# Side-chain swaps in an antibody Fv against a putative Amygdalobacter flavodoxin

Target, a putative flavodoxin from Amygdalobacter (possibly one domain of the protein): MKVSVAYYSETGNTQELADMLTAALQTEGAEVYETAVSDVDSSEFLDSDLLVFATPATGTEEIDQIEMQAFIDDIASQLSGRKVFLCGTFGWGDGEYMQAWQEAMADLGCQFAHEPFTCLESPDDEAEDKLAEIAKELFRSI

Starting antibody Fv: VH: EVQLVESGGGLVQPGKSLKLSCEASGFNFSIYGMHWVRQAPGRGLESVAYITGLTGKTKYADAVKGRFTVSRDNAKNLLFLQMNILKSEDTAMYYCARLQSRHSYWGQGTMVTVSS VL: DIQMTQSPSSLPASLGDRVTINCQASQDIRLNLNWYQQKPGKAPKLLIYYANNLADGVPSRFSGSGSGRDSSFTISSLESEDIGSYYCQQLDDPPVTFGPGTKLEIK

Predicted structure:
């Protein structure tokens, strides 16, 4: 199974989450292309069985509107029918941005391989354990 | 189409209370944070209150903390602003808004006048 | 709360002028800044989002630039329909806050 992981991170929290997920997926035997969204090669990203997008909540409870949203807009025509997993971190708004994001991605035709995952700020040991469980569940759903 | 319609404004005496309502349509109201923004006559825009969609967490401008309460009824697509202990400084057009980075949606406003 | 300032507060200009309005935030807001136009008696209209992107249907004579604490808004050639008030707005940290406004007038 090949997995692409694109992340946007301001403070490093979401990068840490993406790194934990990548490690969990690699433990399950996945080939992972993990990149900051600013460095992404769209052809390499799209050449996977599972597309993972990771971004923190903004102050308006949205995803990053420039790098992550611009990337999604750029590849939008190629997302219909694709298997997707959404994750990220939040500070104040308790993760509500993820519901709106999931709705927007569903409108693009994405099929969700798993319920999205969010955690408060820096991922802790509980988040790491949950991501390990999610990685196993993602392999079963692909 | 997103539509926001405010109601409940009017003339009120200082020290009294007033409750504003906003009816939302054309979008999934329960997943979006909502704003009240006011504008005194001839003055600039001032955020008054914000409430998240999921858990109803709130933020208030300093000028209204302890006097105003924002709330929502997600089943009825309604946003509320309870305004207590009104002052002449609260005289303004009050807008219901959904404010995102790339998109903004505003109602036409409801006028509140606080005067003896 | 993040405090926003704008300059100038009032801007008389002639048709065809290049107009610049400046905005400053009390802390680093990166690119989380919008610009609005407001006509008398109307709700504000979004012109620029995320510091330098045109909103849908907004003429290309409008532009924005800047990041961090300092941002600017420019009309490359003023038209009569551009009369109104202009506001910057930060969206980096709730509650969203607006600048005090700039009233643009034809002199």
């Amino acid at each position: 199974m090949k997995v692409s992981v694109a992340y946007y991170s301001e403070t490093g929290n979401t990068q840490e989450l993406a790194d934990m997920l990548t490690a969990a997926l690699q433990t399950e035997g996945a080939e992972v292309y993990e990149t900051a969204v600013s460095d992404v090669d769209s052809s390499e990203f799209l050449d996977s069985d599972l597309l993972v997008f990771a971004t923190p909540a903004t102050g308006t409870e949205e995803i990053d509107q420039i790098e992550m949203q611009a990337f999604i807009d750029d590849i939008a025509s190629q997302l219909s029918g694709r298997k997707v997993f959404l994750c990220g971190t939040f500070g104040w708004g308790d993760g509500e941005y993820m519901q709106a994001w999931q709705e927007a991605m569903a409108d693009l035709g994405c099929q969700f391989a798993h319920e999205p995952f969010t955690c408060l700020e820096s991922p802790d040991d509980e988040a790491e354990d949950k991501l390990a469980e999610i990685a196993k569940e993602l392999f079963r759903s692909i | 189409e997103v539509q926001l319609v405010e109601s409940g404004g009017g003339l009120v005496q200082p020290g009294k209370s007033l409750k504003l309502s906003c009816e939302a349509s054309g979008f999934n109201f329960s997943i979006y944070g909502m704003h009240w923004v006011r504008q005194a006559p001839g003055r600039g825009l001032e955020s008054v209150a914000y409430i998240t969609g999921l858990t109803g967490k709130t933020k208030y401008a300093d000028a209204v903390k302890g006097r105003f309460t924002v709330s929502r009824d997600n089943a009825k697509n309604l946003l509320f602003l309870q305004m207590n202990i009104l002052k002449s400084e609260d005289t303004a057009m009050y807008y219901c808004a959904r404010l995102q980075s790339r998109h903004s949606y505003w109602g036409q406003g409801t006028m509140v006048t606080v005067s003896s | 709360d993040i405090q926003m300032t704008q300059s100038p507060s009032s801007l008389p200009a002639s048709l065809g002028d290049r107009v610049t309005i400046n905005c400053q935030a009390s802390q680093d807001i990166r690119l989380n800044l919008n610009w609005y136009q407001q006509k008398p008696g109307k709700a504000p209209k979004l012109l620029i989002y995320y510091a330098n992107n045109l909103a849908d249907g907004v003429p290309s004579r409008f532009s924005g630039s800047g990041s961090g604490r300092d941002s600017s808004f420019t009309i490359s050639s003023l038209e009569s329909e551009d009369i109104g008030s202009y506001y910057c707005q930060q969206l980096d940290d709730p509650p969203v806050t607006f600048g005090p406004g700039t009233k643009l007038e034809i002199k």

The site is an acidic patch of loops and helices. The target's loops supply E10, G59 to E62, Q65, I66 and W92 to D94, while its helices supply Q69, A70, D73, E96, Q99, A100 and E103. At the start, CDR-H1 lies against the helix bearing E103, CDR-H2 covers W92 to E96, and CDR-H3 reaches E62, Q65 and D73. The light chain meets E10, I66 and the area around G59.

Numbering runs sequentially along each chain and follows no antibody scheme. All structures and outcomes here are model predictions, so experiments could tell a different story.

## Heavy-chain K57L and T58A

Computed binding goes down when heavy-chain K57L and T58A are made together. K57 packs against target W92 and D94 and hydrogen-bonds to the W92 backbone, whereas T58 only grazes W92. The mutant has no reliable predicted placement, so its contacts can't be read.

Leucine offers neither a side-chain hydrogen bond nor a positive charge near D94, which makes K57L the likelier cause, although the swaps aren't separated. The starting design stays.

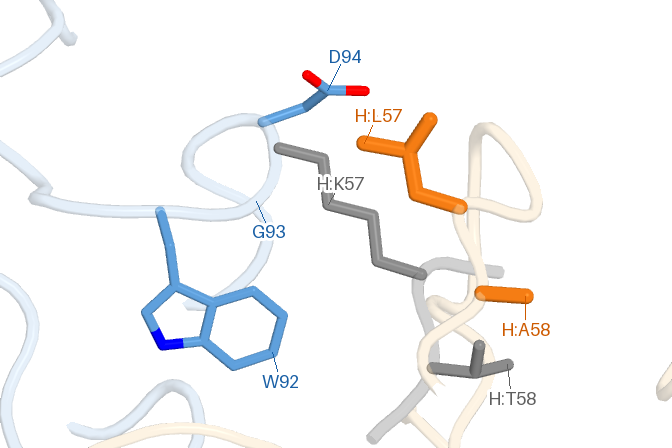
Heavy-chain K57L and T58A near target W92, G93 and D94, with old side chains in gray, new ones in orange and target residues in blue. In every panel, a dashed line is a polar contact in that particular model; the description keeps to bonds found in a majority of the models.

## Heavy-chain T55S and Q100E

Pairing heavy-chain T55S with Q100E sends computed binding up. In CDR-H2, T55 rests against target D94, while S55 hydrogen-bonds to target E96 through both its backbone and its hydroxyl. Dropping threonine's methyl group may let the loop settle against that carboxylate.

In CDR-H3, E100 packs on target E62 as Q100 does, but brings two negative charges close together. That looks unfavorable, so the serine is the more plausible source of the gain, though neither swap is tested alone. Both carry forward into the best design so far.

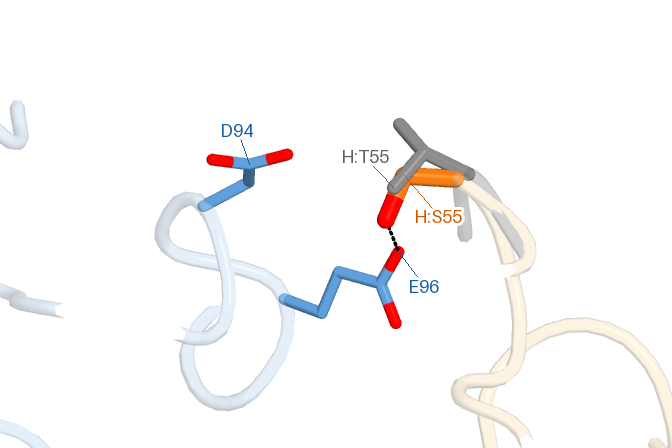
Heavy-chain T55S beside target D94 and E96.

## Light-chain D93N

Light-chain D93N leaves computed binding about level. Aspartate and asparagine both just brush target G59, so removing the charge probably matters little at this peripheral CDR-L3 position. Elsewhere, heavy-chain L54 picks up packing on target Q99, and light-chain R30 stops packing on target E10. The swap is not kept.

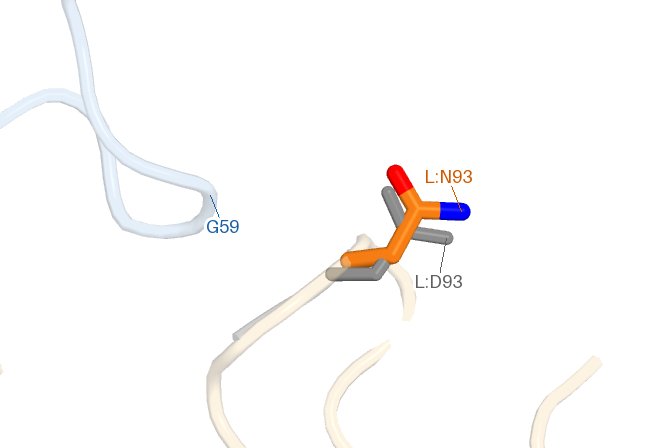
Light-chain D93N next to target G59.

## Heavy-chain S101E

With heavy-chain S101E, computed binding drops sharply. In the best design so far, this CDR-H3 serine hydrogen-bonds to target E62 through its backbone and side chain, and packs on target Q65. The glutamate mutant can't be positioned on the target with any confidence.

A larger, negative side chain would plausibly crowd this spot and repel E62, especially with heavy-chain E100 next door. S101 stays.

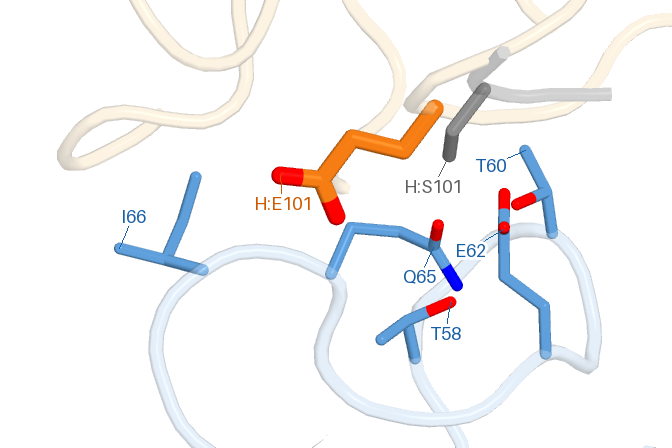
Heavy-chain S101E among target T60, E62, Q65 and I66.

## Heavy-chain N28R and I31L

The CDR-H1 pair, heavy-chain N28R and I31L, brings computed binding down. R28 replaces asparagine's hydrogen bond to target E103 with a salt bridge and packing. L31 touches target Q99, A100 and E103, just as isoleucine does.

Those contacts look fine, but others shift. Heavy-chain Y32 leaves target A100, and heavy-chain R102 loses its packing on Q69 and its hydrogen bond to the Q65 side chain, packing against Q65 instead. Heavy-chain L54 gains contact with Q99. The Fv may be sitting slightly differently, at a cost the new salt bridge doesn't cover. Either swap could be responsible, and both are dropped.

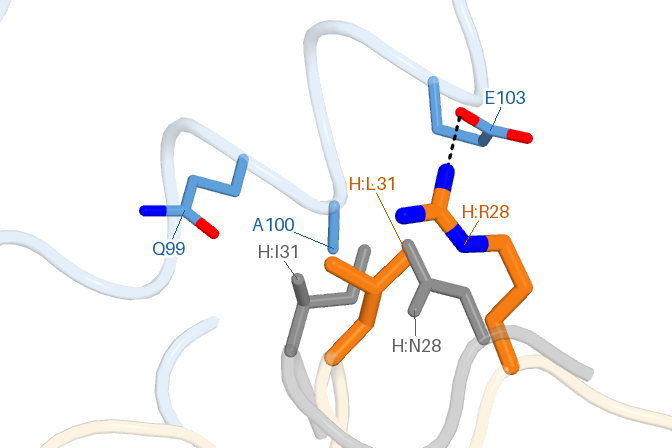
Heavy-chain N28R and I31L along target Q99, A100 and E103.

## Heavy-chain S101D

Computed binding falls a long way with heavy-chain S101D. No trustworthy arrangement of the complex emerges, so nothing can be said about what replaces serine's contacts with target E62 and Q65.

Aspartate is shorter than glutamate yet fares similarly, which points to their shared negative charge beside E62. Both are also bigger than serine, so crowding remains possible. Serine is retained.

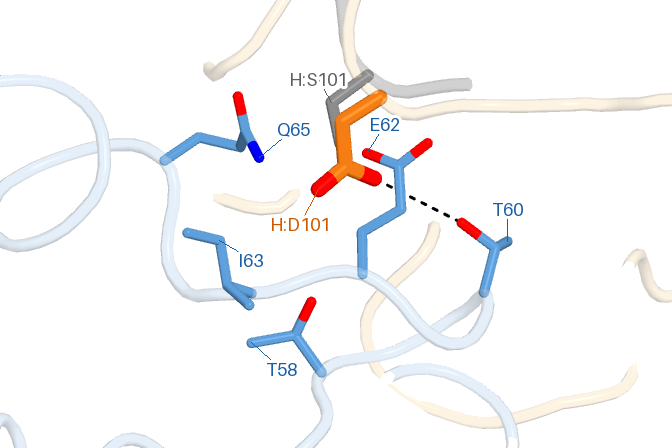
Heavy-chain S101D near target T60, E62, I63 and Q65.

## Heavy-chain S55H and R102H

A mutant with both heavy-chain S55H and R102H takes computed binding far down. H55 gives up serine's hydrogen bonds to target E96 and instead bonds to and packs on D94, while heavy-chain T52 gains a hydrogen bond to E96.

The change in CDR-H3 is more drastic. R102 hydrogen-bonds to the backbone and side chain of target Q65, packs on Q69 and forms a salt bridge with D73. H102 makes only glancing contact with E62 and Q65, and neighboring S101 loses its packing on Q65. Histidine is shorter and usually neutral, so it probably can't do arginine's job, though S55H may add to the loss. Neither is kept.

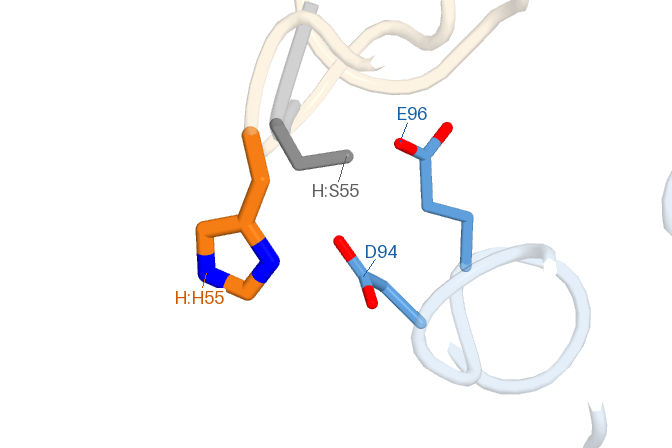
Heavy-chain S55H with target D94 and E96.

## Heavy-chain T52L

On its own, heavy-chain T52L lifts computed binding. Threonine here packs only on target W92, while leucine reaches E61, W92, G93 and E96. Heavy-chain L54 also gains packing on Q99, and heavy-chain K57 stops packing on D94.

The longer hydrophobic side chain seems to fill spare room beside the tryptophan ring. Even on an acidic surface, glutamate's methylene groups and glycine's exposed backbone give leucine something to lean on. T52L joins the best design so far.

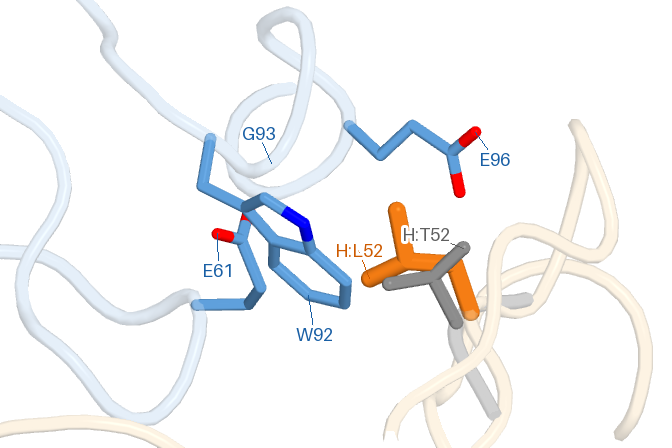
Heavy-chain T52L among target E61, W92, G93 and E96.

## Heavy-chain L52R and light-chain P94T

Combining heavy-chain L52R with light-chain P94T causes a steep fall in computed binding. Both original residues touch target W92, with L52 also packing on E61, G93 and E96, and P94 on G59. The model finds no convincing way to seat this mutant.

Arginine might seem a natural partner for the nearby glutamates, but it may be too long and polar for the space leucine fills. This pair alone can't establish which swap matters, and both are discarded.

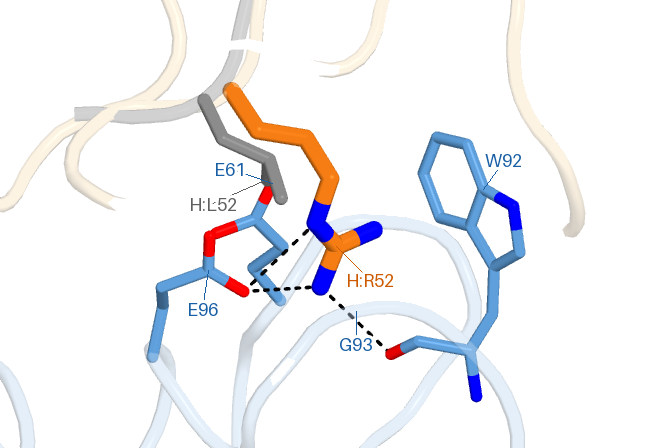
Heavy-chain L52R facing target E61, W92, G93 and E96.

## Heavy-chain R102Y

Heavy-chain R102Y pushes computed binding down heavily. Arginine's hydrogen bonds to target Q65, its packing on Q65 and Q69 and its salt bridge with D73 all disappear, and tyrosine merely skims E62 and Q65. Heavy-chain S101 also comes off Q65. Light-chain Y50 gains a hydrogen bond to the Q65 backbone, evidently too little to compensate.

This single swap shows that position 102 matters in its own right. As with histidine, a ring seems a poor substitute for a flexible chain with a positive, hydrogen-bonding tip. R102 stays.

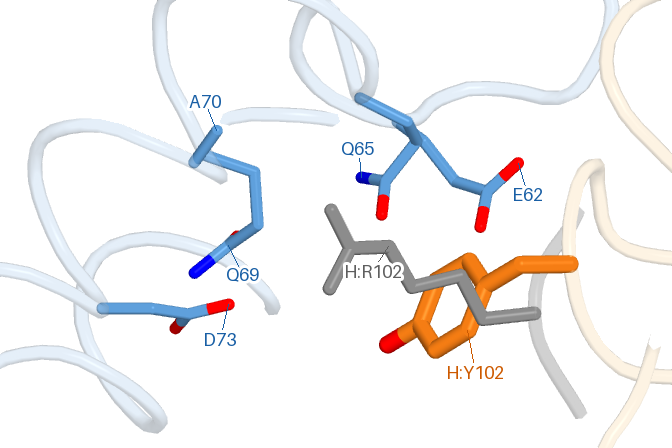
Heavy-chain R102Y near target E62, Q65, Q69 and D73.

## Heavy-chain L52T and L54I

Computed binding slips down with heavy-chain L52T plus L54I. Back as threonine, position 52 keeps target W92 but loses E61, G93 and E96, and heavy-chain K57 packs on D94 again. I54 preserves leucine's backbone hydrogen bond to E96 and its packing on E96 and Q99.

Since T52L helps by itself, undoing it probably explains the decline, although a cost from L54I can't be excluded. Both leucines remain.

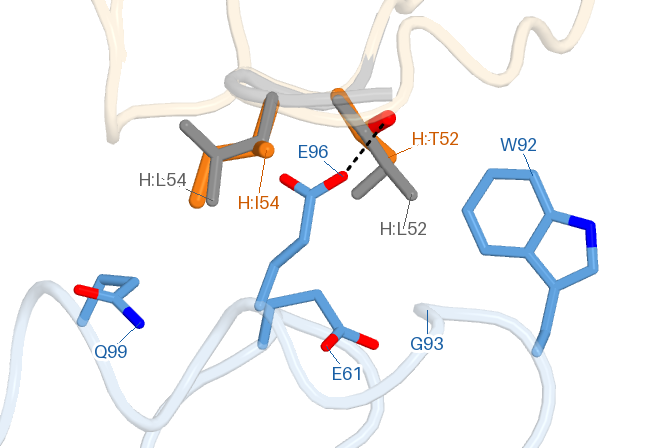
Heavy-chain L52T and L54I against target E61, W92, G93, E96 and Q99.

## Heavy-chain I31M and R102Y

Heavy-chain I31M together with R102Y gives a large drop in computed binding. M31 touches only target A100, losing isoleucine's contacts with Q99 and E103, and heavy-chain Y32 leaves A100. Y102 packs on target Q65 but has none of arginine's polar contacts, and heavy-chain S101 again loses Q65.

R102Y is enough for a large drop by itself, so methionine's share is unclear. It doesn't rescue the tyrosine, and neither swap goes forward.

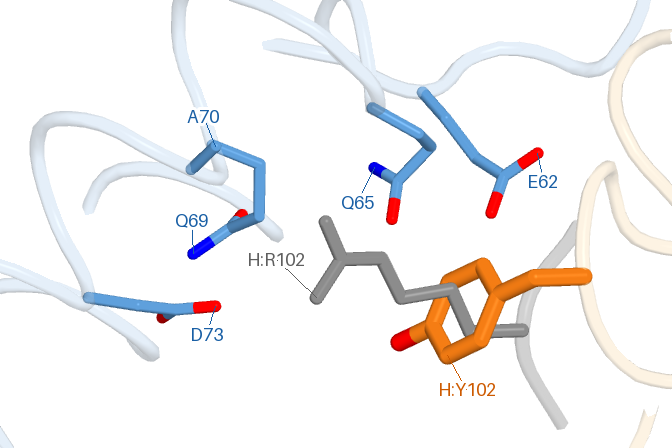
Heavy-chain R102Y shown with target E62, Q65, Q69 and D73.

## Light-chain N32H and Y50E

Computed binding goes up for light-chain N32H with Y50E. N32 has no consistent target contact, while H32 lightly touches E10 and I66. Y50 packs on target Q65 and I66, and E50 keeps only I66. Meanwhile, the heavy-chain G53 backbone loses its hydrogen bond to E96, and the heavy-chain S101 side chain loses its bond to E62.

These contacts don't explain the gain, and it can't be assigned to either swap. Both become part of the best design so far.

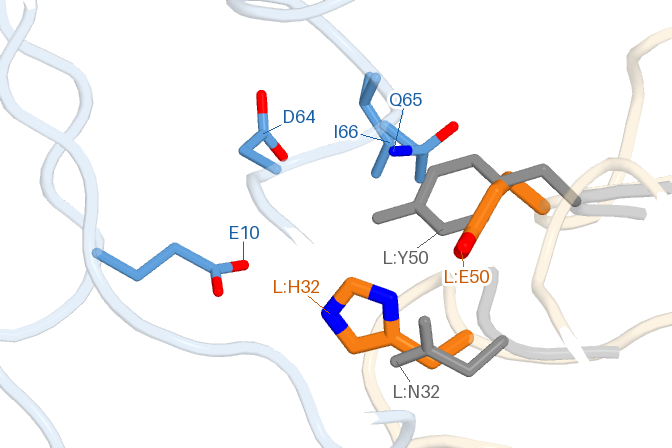
Light-chain N32H and Y50E near target E10, D64, Q65 and I66.

## Light-chain P94T

Made alone, light-chain P94T hardly moves computed binding. Proline packs on target G59 and W92, whereas threonine keeps W92 and hydrogen-bonds to the G59 backbone, apparently an even trade. Proline stays.

This suggests that heavy-chain L52R was the main problem in the earlier pair, with the caveat that the light chain has changed since then.

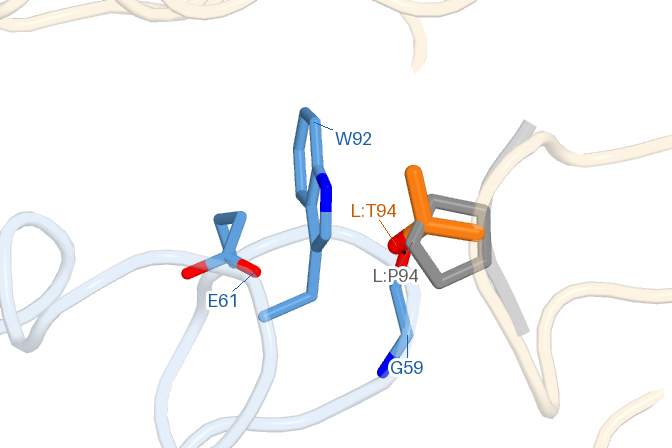
Light-chain P94T beside target G59, E61 and W92.

## Heavy-chain L52F

Heavy-chain L52F makes computed binding plunge. Leucine nestles among target E61, W92, G93 and E96, but the phenylalanine mutant yields no dependable bound structure.

Stacking a ring on W92 sounds attractive, yet the space may be too tight for it. A size limit would fit the whole series: threonine underfills the site, leucine suits it, and phenylalanine and arginine are too large. L52 is kept.

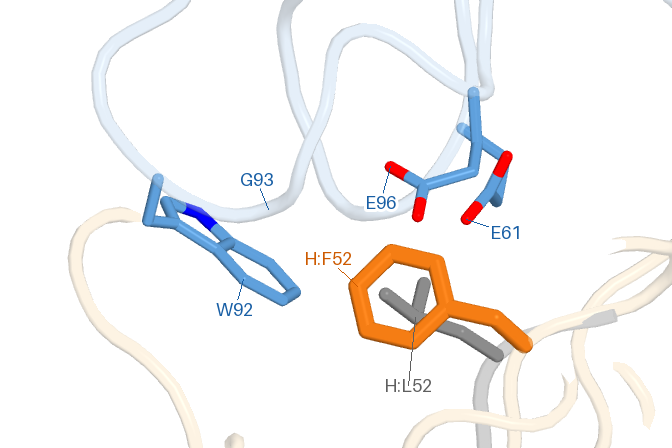
Heavy-chain L52F at target E61, W92, G93 and E96.

## The overall best design

The best design carries heavy-chain T52L, T55S and Q100E with light-chain N32H and Y50E. Its computed binding is far above that of the starting Fv, and its interface is predicted with confidence.

Final sequence: VH: EVQLVESGGGLVQPGKSLKLSCEASGFNFSIYGMHWVRQAPGRGLESVAYILGLSGKTKYADAVKGRFTVSRDNAKNLLFLQMNILKSEDTAMYYCARLESRHSYWGQGTMVTVSS VL: DIQMTQSPSSLPASLGDRVTINCQASQDIRLHLNWYQQKPGKAPKLLIYEANNLADGVPSRFSGSGSGRDSSFTISSLESEDIGSYYCQQLDDPPVTFGPGTKLEIK

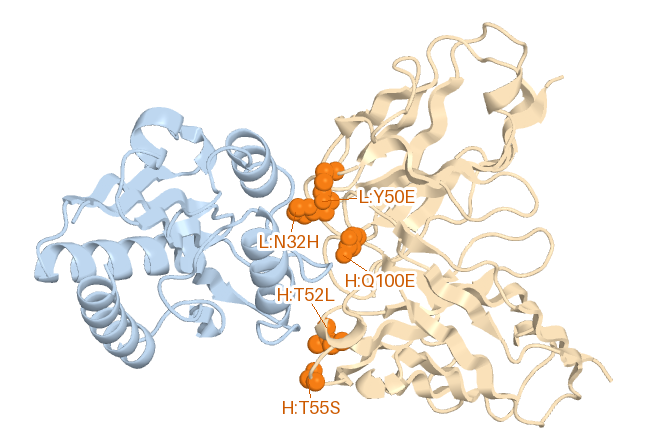
The whole final complex, with the target in pale blue, the binder in pale orange and side chains that differ from the start as orange spheres.

## What this target wants from a binder

Around target W92, the predictions favor a medium-sized aliphatic side chain at heavy-chain 52, with leucine the best of those tried. Heavy-chain Y50, K57 and K59 and light-chain P94 also pack on the tryptophan, and threonine is tolerated in place of that proline. K57 looks worth keeping, since it bonds to the W92 backbone and forms a salt bridge with D94 in the final model. Target E96 takes hydrogen bonds from heavy-chain L54 and S55, with serine favored as part of a pair.

In CDR-H3, the predictions favor arginine at heavy-chain 102, spanning target Q65, Q69 and D73, and a small, neutral serine at 101 beside E62. At the edges, heavy-chain N28 and I31 hold the E103 helix, and light-chain R30 pairs with target E10. Light-chain H32 and E50 are favored together, for unclear reasons.

The predictions argue against acids at heavy-chain 101, rings at 102 and bulky residues at 52. They don't support simply adding positive charge to match this acidic target: both mutants that introduce an arginine lower computed binding, while both pairs that raise it introduce a glutamate. Charge appears to help where the side chain also fits and reaches a specific partner.